Client: The target is the archaeal twitching motility protein PilT: MVMRKMKVVADTNFLLMPFQFKINLDAELRRLFGKYEVYVPSAVLEELENIGATDAKAALKLASRYRVVKCPECMEADECVLWVAKSIGGAVMTNDKVLREWARREGLAVVYMRGKSHLVCDGVQ

My starting nanobody is: QVQLQESGGGLVQAGGSLRLSCAASGSIVSSLPITWYRQAPGKQREWVATMFVTGRTNYASSVEGRFTLSRDNAKNTVYLQMNSLKPEDTAVYYCNLSNVFNDYWGQGTQVTVSS

The predicted pose of the binder on its target:
Amino acid sequence: MVMRKMKVVADTNFLLMPFQFKINLDAELRRLFGKYEVYVPSAVLEELENIGATDAKAALKLASRYRVVKCPECMEADECVLWVAKSIGGAVMTNDKVLREWARREGLAVVYMRGKSHLVCDGVQ
Amino acid sequence: QVQLQESGGGLVQAGGSLRLSCAASGSIVSSLPITWYRQAPGKQREWVATMFVTGRTNYASSVEGRFTLSRDNAKNTVYLQMNSLKPEDTAVYYCNLSNVFNDYWGQGTQVTVSS
């Protein structure tokens, strides 16, 4: 049996979520996918740095544990999330309805929070 | 493999217009940003314009207001409408698609603007 890691790409609001709603991100991703690998576009890190609040600093520390992918210059964070996810065949992790719709239009799975309590995945397979 | 084909270049007088096309062999024009570059003889390749998946566009200052990107997803084609052309716009124009791992380039189309 070949075990495949699920690749997931986080946007800014998704990385803030564990500190706003007390969700254990690792536990939820393991429940959904078993093995997974988180990618963070560099434009998302830049957005977190620009926010500067306590939650954003915590999210930056969380993100330091993940694989960073450099965005092309002048690419906005939501554009880079889509670009990385399409490149690697990964799911988009976002709570932004507009970005979810773009990701689904591109044939990508999406991971988002439901009921402020847990994560769901839509569009797998 | 993705293949890109530029077309629509040619000879035009200053002040004229041309429309370049970049056709992709796969259904990926709506899925990846598309970038136009140009290269004049003896110069380095220069960025011209980018269209992102969302439809947002960005232009080099030298062409802003004169060049316009558009796309036709059904034809898997991006267009560069070039108006008010100047002799300094003379170059080979290349389209580029890229993802994290790969760059795809066309062979280029020549644009020559005479005074």

Consultant: All structures and effects here are model predictions, with no experimental test behind them.

Client: Numbering sequentially along each chain, my Ser30 in CDR1 grazes target Glu106, and Phe52 in CDR2 rests against target Met75 and Glu79. Is S30H/F52N an upgrade for binding?

Consultant: No, it's a predicted downgrade, with no reliable bound arrangement. Losing the aromatic cover over Met75 may matter, but the mutations aren't separated. The starting design remains the current lead.

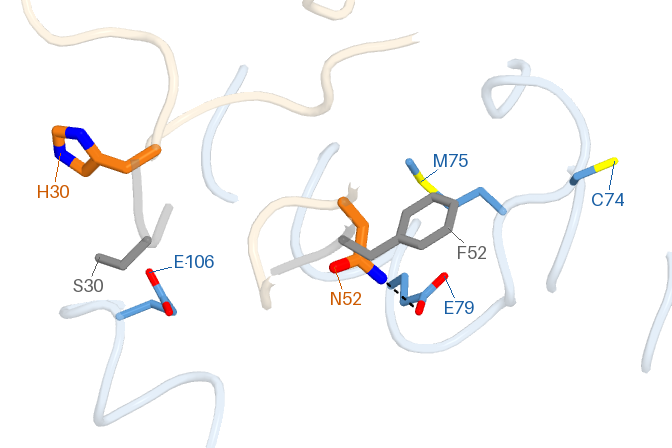
S30H/F52N near target Met75, Glu79 and Glu106, with old side chains gray, new ones orange and target residues blue. These views use one predicted model apiece and draw its polar contacts as dashes; the text goes by what most predictions agree on, which may be fewer bonds.

Client: My Ser31 touches target Lys86 and hydrogen-bonds to Glu106. My Arg56 bonds to the target's Cys74 backbone and forms salt bridges with Glu76 and Glu79, while my Phe101 meets target Ile88. How would S31G/R56W/F101H change the interaction?

Consultant: It would likely weaken it, and the binder's placement becomes uncertain. Tryptophan cannot replace arginine's charge pairing, though any of these mutations could contribute.

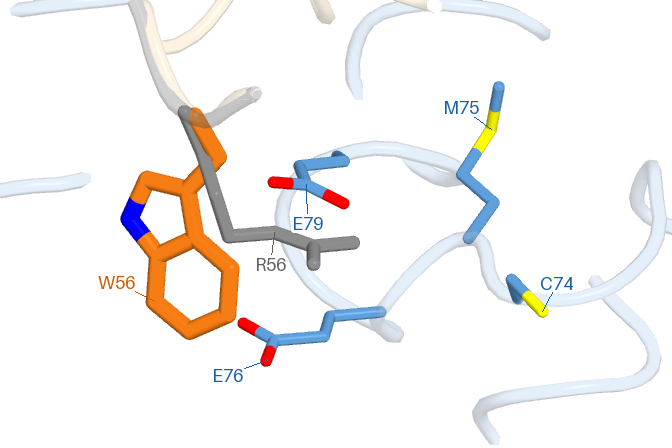
R56W laid onto the earlier design's pose, beside target Cys74, Glu76 and Glu79.

Client: Before I order S31D/F101T, altering those same contacts with target Lys86, Glu106 and Ile88, does it hurt binding?

Consultant: Yes, predicted binding suffers, and no convincing complex emerges. Aspartate may repel Glu106, and threonine offers Ile88 less nonpolar surface.

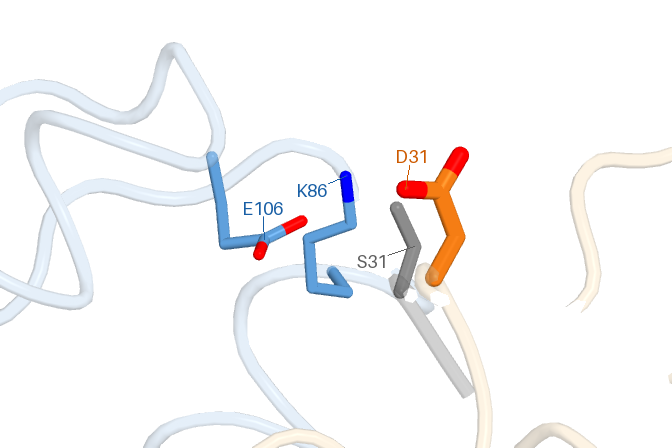
S31D near target Lys86 and Glu106.

Client: S30F/S31R/F52S replaces my serines near target Glu106 and the ring on target Met75. Which binds more tightly, this variant or the current lead?

Consultant: The current lead is predicted to. The variant finds no dependable position, perhaps because CDR1 gains bulk while CDR2 loses its ring.

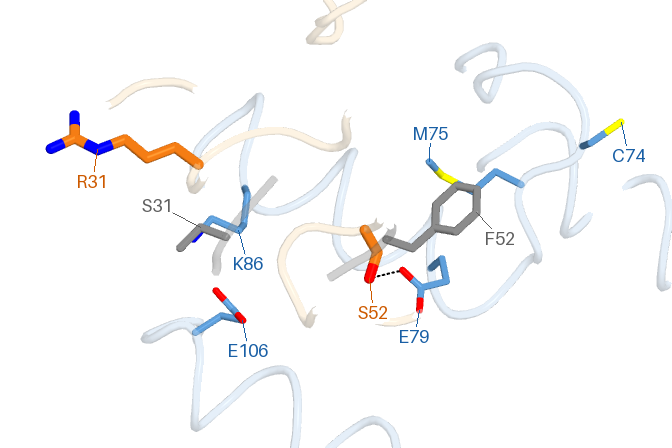
S31R and F52S near target Met75, Glu79, Lys86 and Glu106.

Client: My Val100, in CDR3, nestles among target Val69, Trp83, Val84 and Ser87, with a backbone bond to Ser87. Would R56G/V100N, which also removes the arginine's salt bridges, tighten or loosen the grip?

Consultant: Loosen it, by prediction, leaving the docking unresolved. Asparagine probably suits that greasy patch poorly, but the missing charge could matter as much.

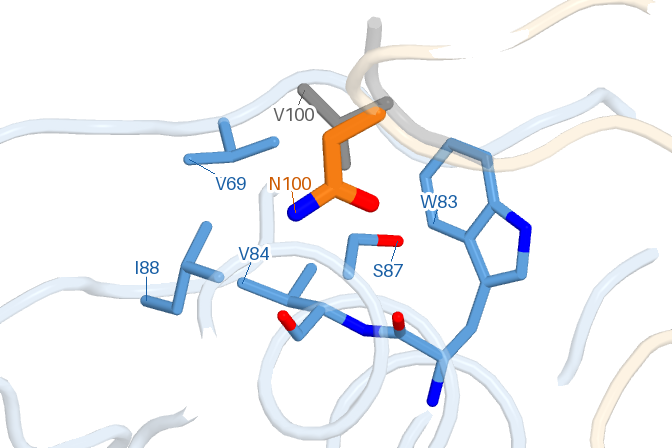
V100N laid onto the earlier design's pose, among target Val69, Trp83, Val84 and Ser87.

Client: My Val53 leans on target Glu106, which my Ser30 only brushes. Identify the impact of S30D/V53I on binding strength.

Consultant: Predicted strength increases, making this the current lead. Ile53 reaches target Leu82 and Trp83 as well as Glu106, while Asp30 grazes target Lys86. Fuller hydrophobic packing is a plausible reason, although neither mutation is assessed alone.

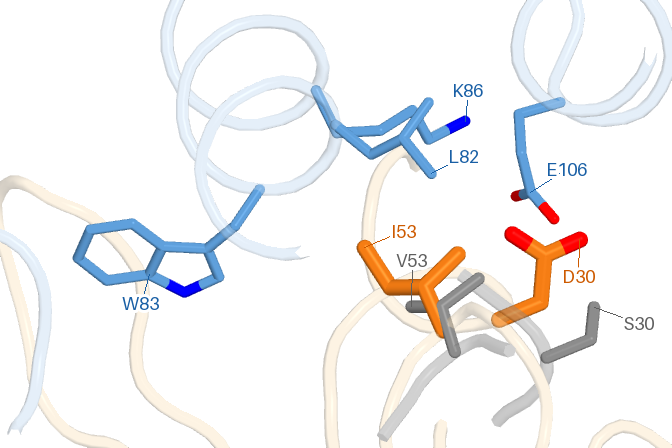
S30D/V53I beside target Leu82, Trp83, Lys86 and Glu106.

Client: My Ser31 now only skims target Lys86 and Glu106. Is S31N an upgrade?

Consultant: Yes, a predicted upgrade, and we carry it forward. Asn31 lies against Glu106 and hydrogen-bonds to it, probably helped by its longer, neutral side chain. Binder Asp30 gains a backbone bond to Lys86, though binder Arg56 loses its salt bridge to target Glu76.

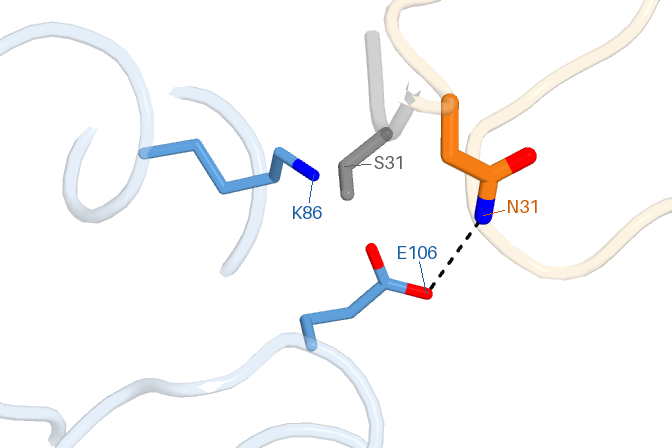
S31N beside target Lys86 and Glu106.

Client: My Thr54 hydrogen-bonds to target Glu79 and touches Trp102. How would T54S change the interaction?

Consultant: The prediction is weaker binding, so threonine stays for this step. Ser54 keeps both partners, but binder Ile53 loses contact with target Glu106, and binder Phe101 with target Ser87. Removing the methyl may shift how the binder sits.

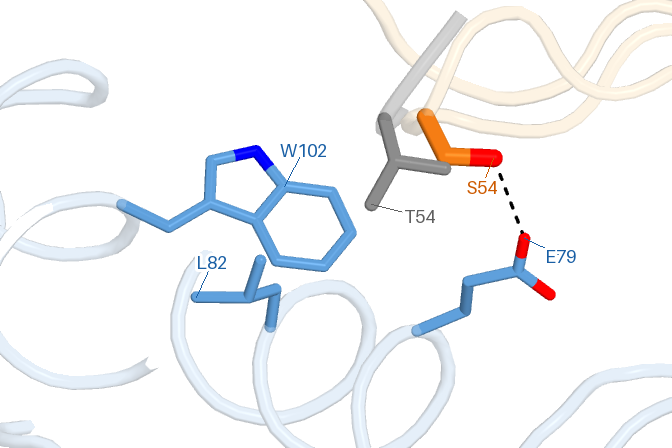
T54S near target Glu79, Leu82 and Trp102.

Client: My Phe52 still covers target Met75 and Glu79, and my Asn58 hardly reaches target Cys74. Does F52Y/N58A hurt binding?

Consultant: No, it looks essentially neutral in the model, and isn't adopted. Tyr52 keeps the same packing, suggesting either ring serves, while Ala58 makes no lasting contact. Binder Ile53 and Thr54 add contacts with Glu79, and binder Arg56 trades target Cys74 and Glu76 for a salt bridge to Asp78.

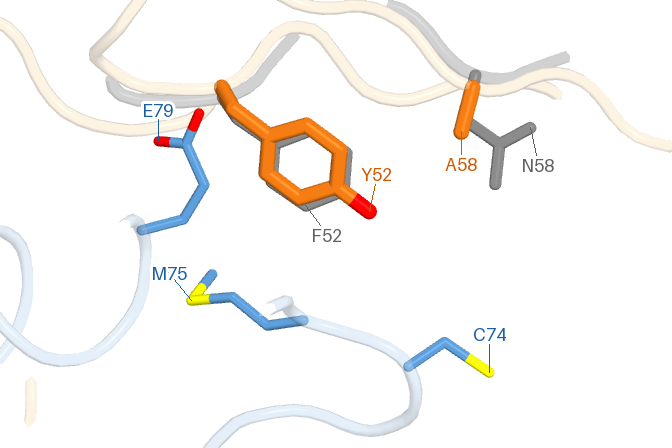
F52Y/N58A near target Cys74, Met75 and Glu79.

Client: My Asp30 has that backbone bond to target Lys86. Which binds more tightly, D30Q or the current lead?

Consultant: Neither; their predicted binding looks equivalent, so Asp30 stays. Gln30 preserves the bond, though binder Phe101 slips off target Ser87. The negative charge seems dispensable here.

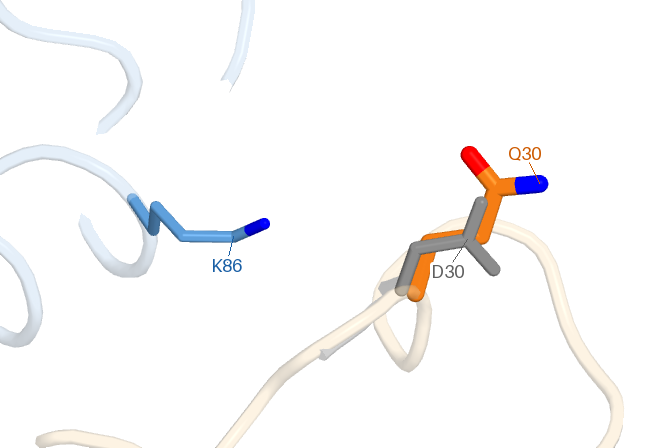
D30Q beside target Lys86.

Client: My Leu32 lies against target Lys86. Would L32A/F52K, which also replaces the ring over target Met75 and Glu79, tighten or loosen the grip?

Consultant: Loosen it greatly, the model suggests, with no trustworthy placement. Lysine might pair with Glu79, but probably cannot replace a ring's broad packing surface. Shortening Leu32 may contribute too.

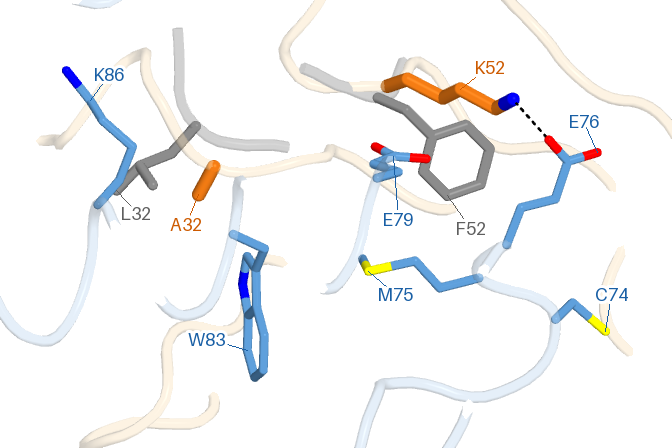
L32A/F52K near target Met75, Glu79, Trp83 and Lys86.

Client: With my Leu32 on target Lys86 and my Ile53 on target Leu82, Trp83 and Glu106, what does L32K/I53L do to binding strength?

Consultant: Predicted strength drops sharply, and the bound arrangement is unclear. Lys32 could repel Lys86, and leucine's different branching may fit less well than isoleucine's.

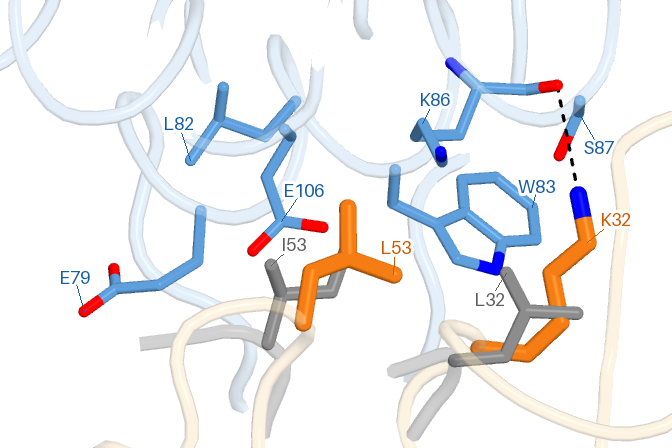
L32K/I53L near target Leu82, Trp83, Lys86 and Glu106.

Client: My Asn31 bonds to target Glu106, which Ile53 also touches. Is N31W/I53V an upgrade?

Consultant: No, it's a large predicted downgrade, without a credible complex. The starting design docks with Val53, so bulky Trp31 is the likelier cause, though valine may also give up packing.

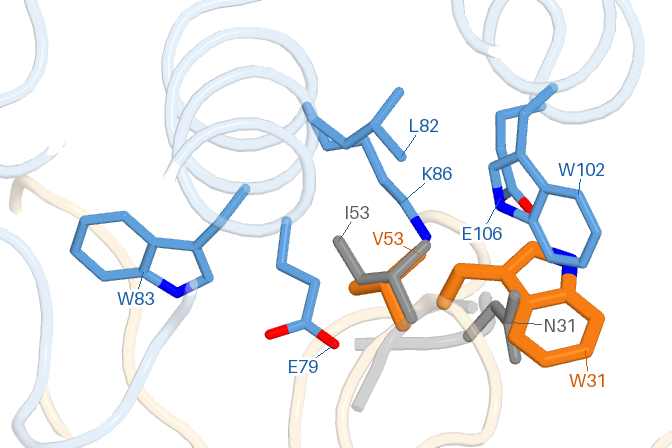
N31W/I53V near target Leu82, Trp83, Lys86 and Glu106.

Client: How about N31R/I53Y/R56S? It changes those same positions, plus my arginine that contacts target Cys74, Glu76 and Glu79.

Consultant: It's expected to weaken binding severely, with no settled position on the target. Crowding near Glu106 and losing the Glu79 salt bridge are both plausible causes.

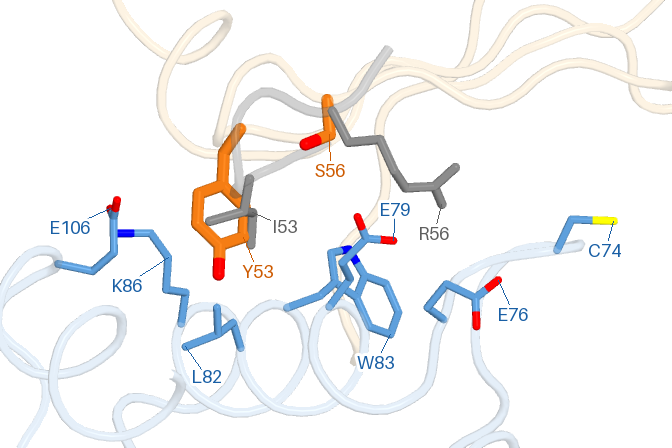
I53Y and R56S near target Cys74, Glu76, Glu79, Leu82, Trp83 and Glu106.

Client: My Thr54 meets target Glu79 and Trp102, while my Asp103 has no persistent target contact. Before I order T54S/D103S, does it hurt binding?

Consultant: No, it's actually predicted to help, and becomes the current lead. Ser54 keeps its partners and adds backbone hydrogen bonds with target Glu79 and Arg105. Binder Ile53 reaches target Lys86, and binder Arg56 moves from target Cys74 and Glu76 toward Asp78 and Glu79.

Since T54S alone fares worse, D103S makes the difference in this pairing. Ser103 makes no lasting contact either, so the contacts don't explain how.

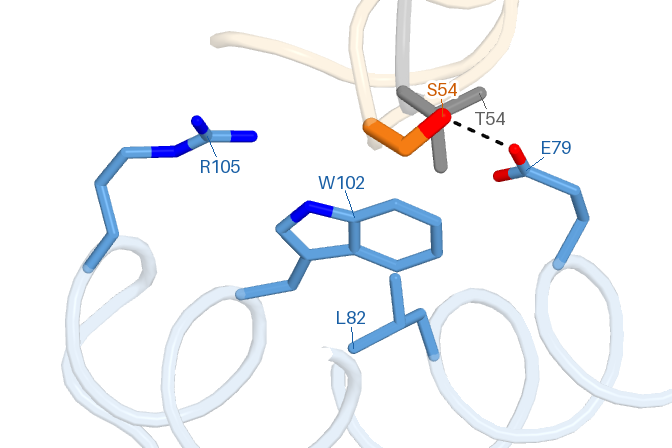
T54S near target Glu79, Trp102 and Arg105.

Client: My Leu32 touches target Lys86, Pro33 sits on target Trp83, and Asn58 brushes target Cys74. Which binds more tightly, L32Y/P33L/N58K or the current lead?

Consultant: The variant, according to the prediction, so it takes over. Leu33 packs against target Met75, Tyr32 has no stable contact, and Lys58 still only brushes Cys74. Binder Asn31 loses its hold on target Glu106. Extra nonpolar cover for Met75 may help, but no single mutation can take the credit.

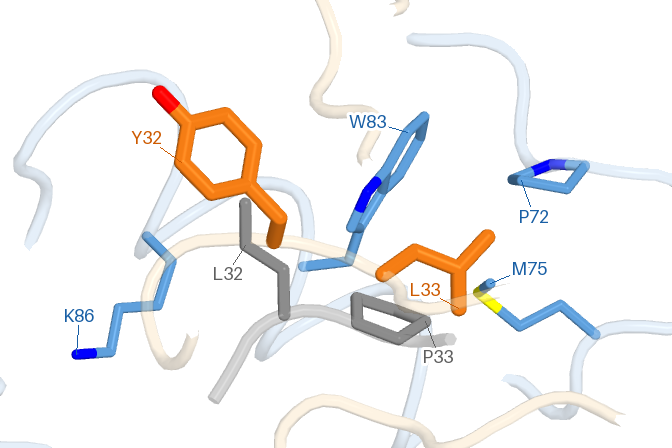
L32Y and P33L near target Pro72, Met75, Trp83 and Lys86.

Client: Which design comes out best overall?

Consultant: That one, carrying S30D/S31N/L32Y/P33L/V53I/T54S/N58K/D103S. It has a confidently modelled interface and far better predicted binding than the start: QVQLQESGGGLVQAGGSLRLSCAASGSIVDNYLITWYRQAPGKQREWVATMFISGRTKYASSVEGRFTLSRDNAKNTVYLQMNSLKPEDTAVYYCNLSNVFNSYWGQGTQVTVSS

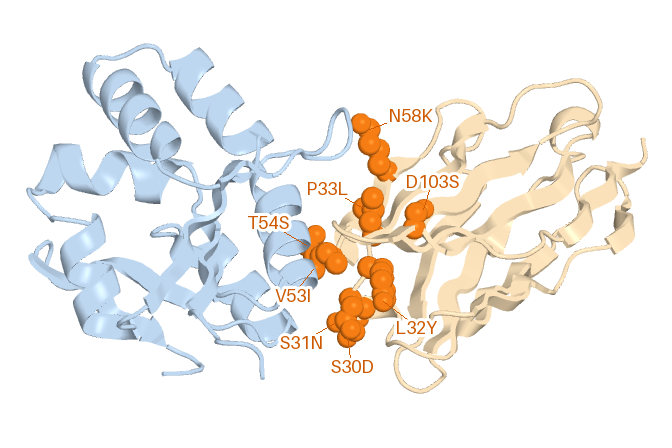
The whole final complex, with the target pale blue, the binder pale orange and side chains that differ from the start as orange spheres.

Client: What does this target want from a binder?

Consultant: The predictions favor nonpolar packing around the target's Trp83 helix. Binder Ile53 covers Leu82, Trp83 and Lys86, Val100 fills the patch at Val69, Trp83, Val84 and Ser87, and Phe101 meets Ile88. Backbone bonds from binder Ser98 and Val100 support that contact. Target Met75 suits an aromatic at binder position 52, with Leu33 alongside.

The polar contacts favor Arg56 against target Asp78 and Glu79, a small hydroxyl side chain at 54 for Glu79, and a modest neutral one at 31, where asparagine ends up bonding to target Lys86. Serine at 54 is favored only together with Ser103. Position 30 is more forgiving, and its aspartate finishes near the like charge of target Glu106.

The predictions argue against bulk or charge at 31, losing the ring at 52, leucine or tyrosine at 53, removing Arg56, and polar replacements at 100 or 101. Those warnings all come from combined mutations, so each is tentative on its own.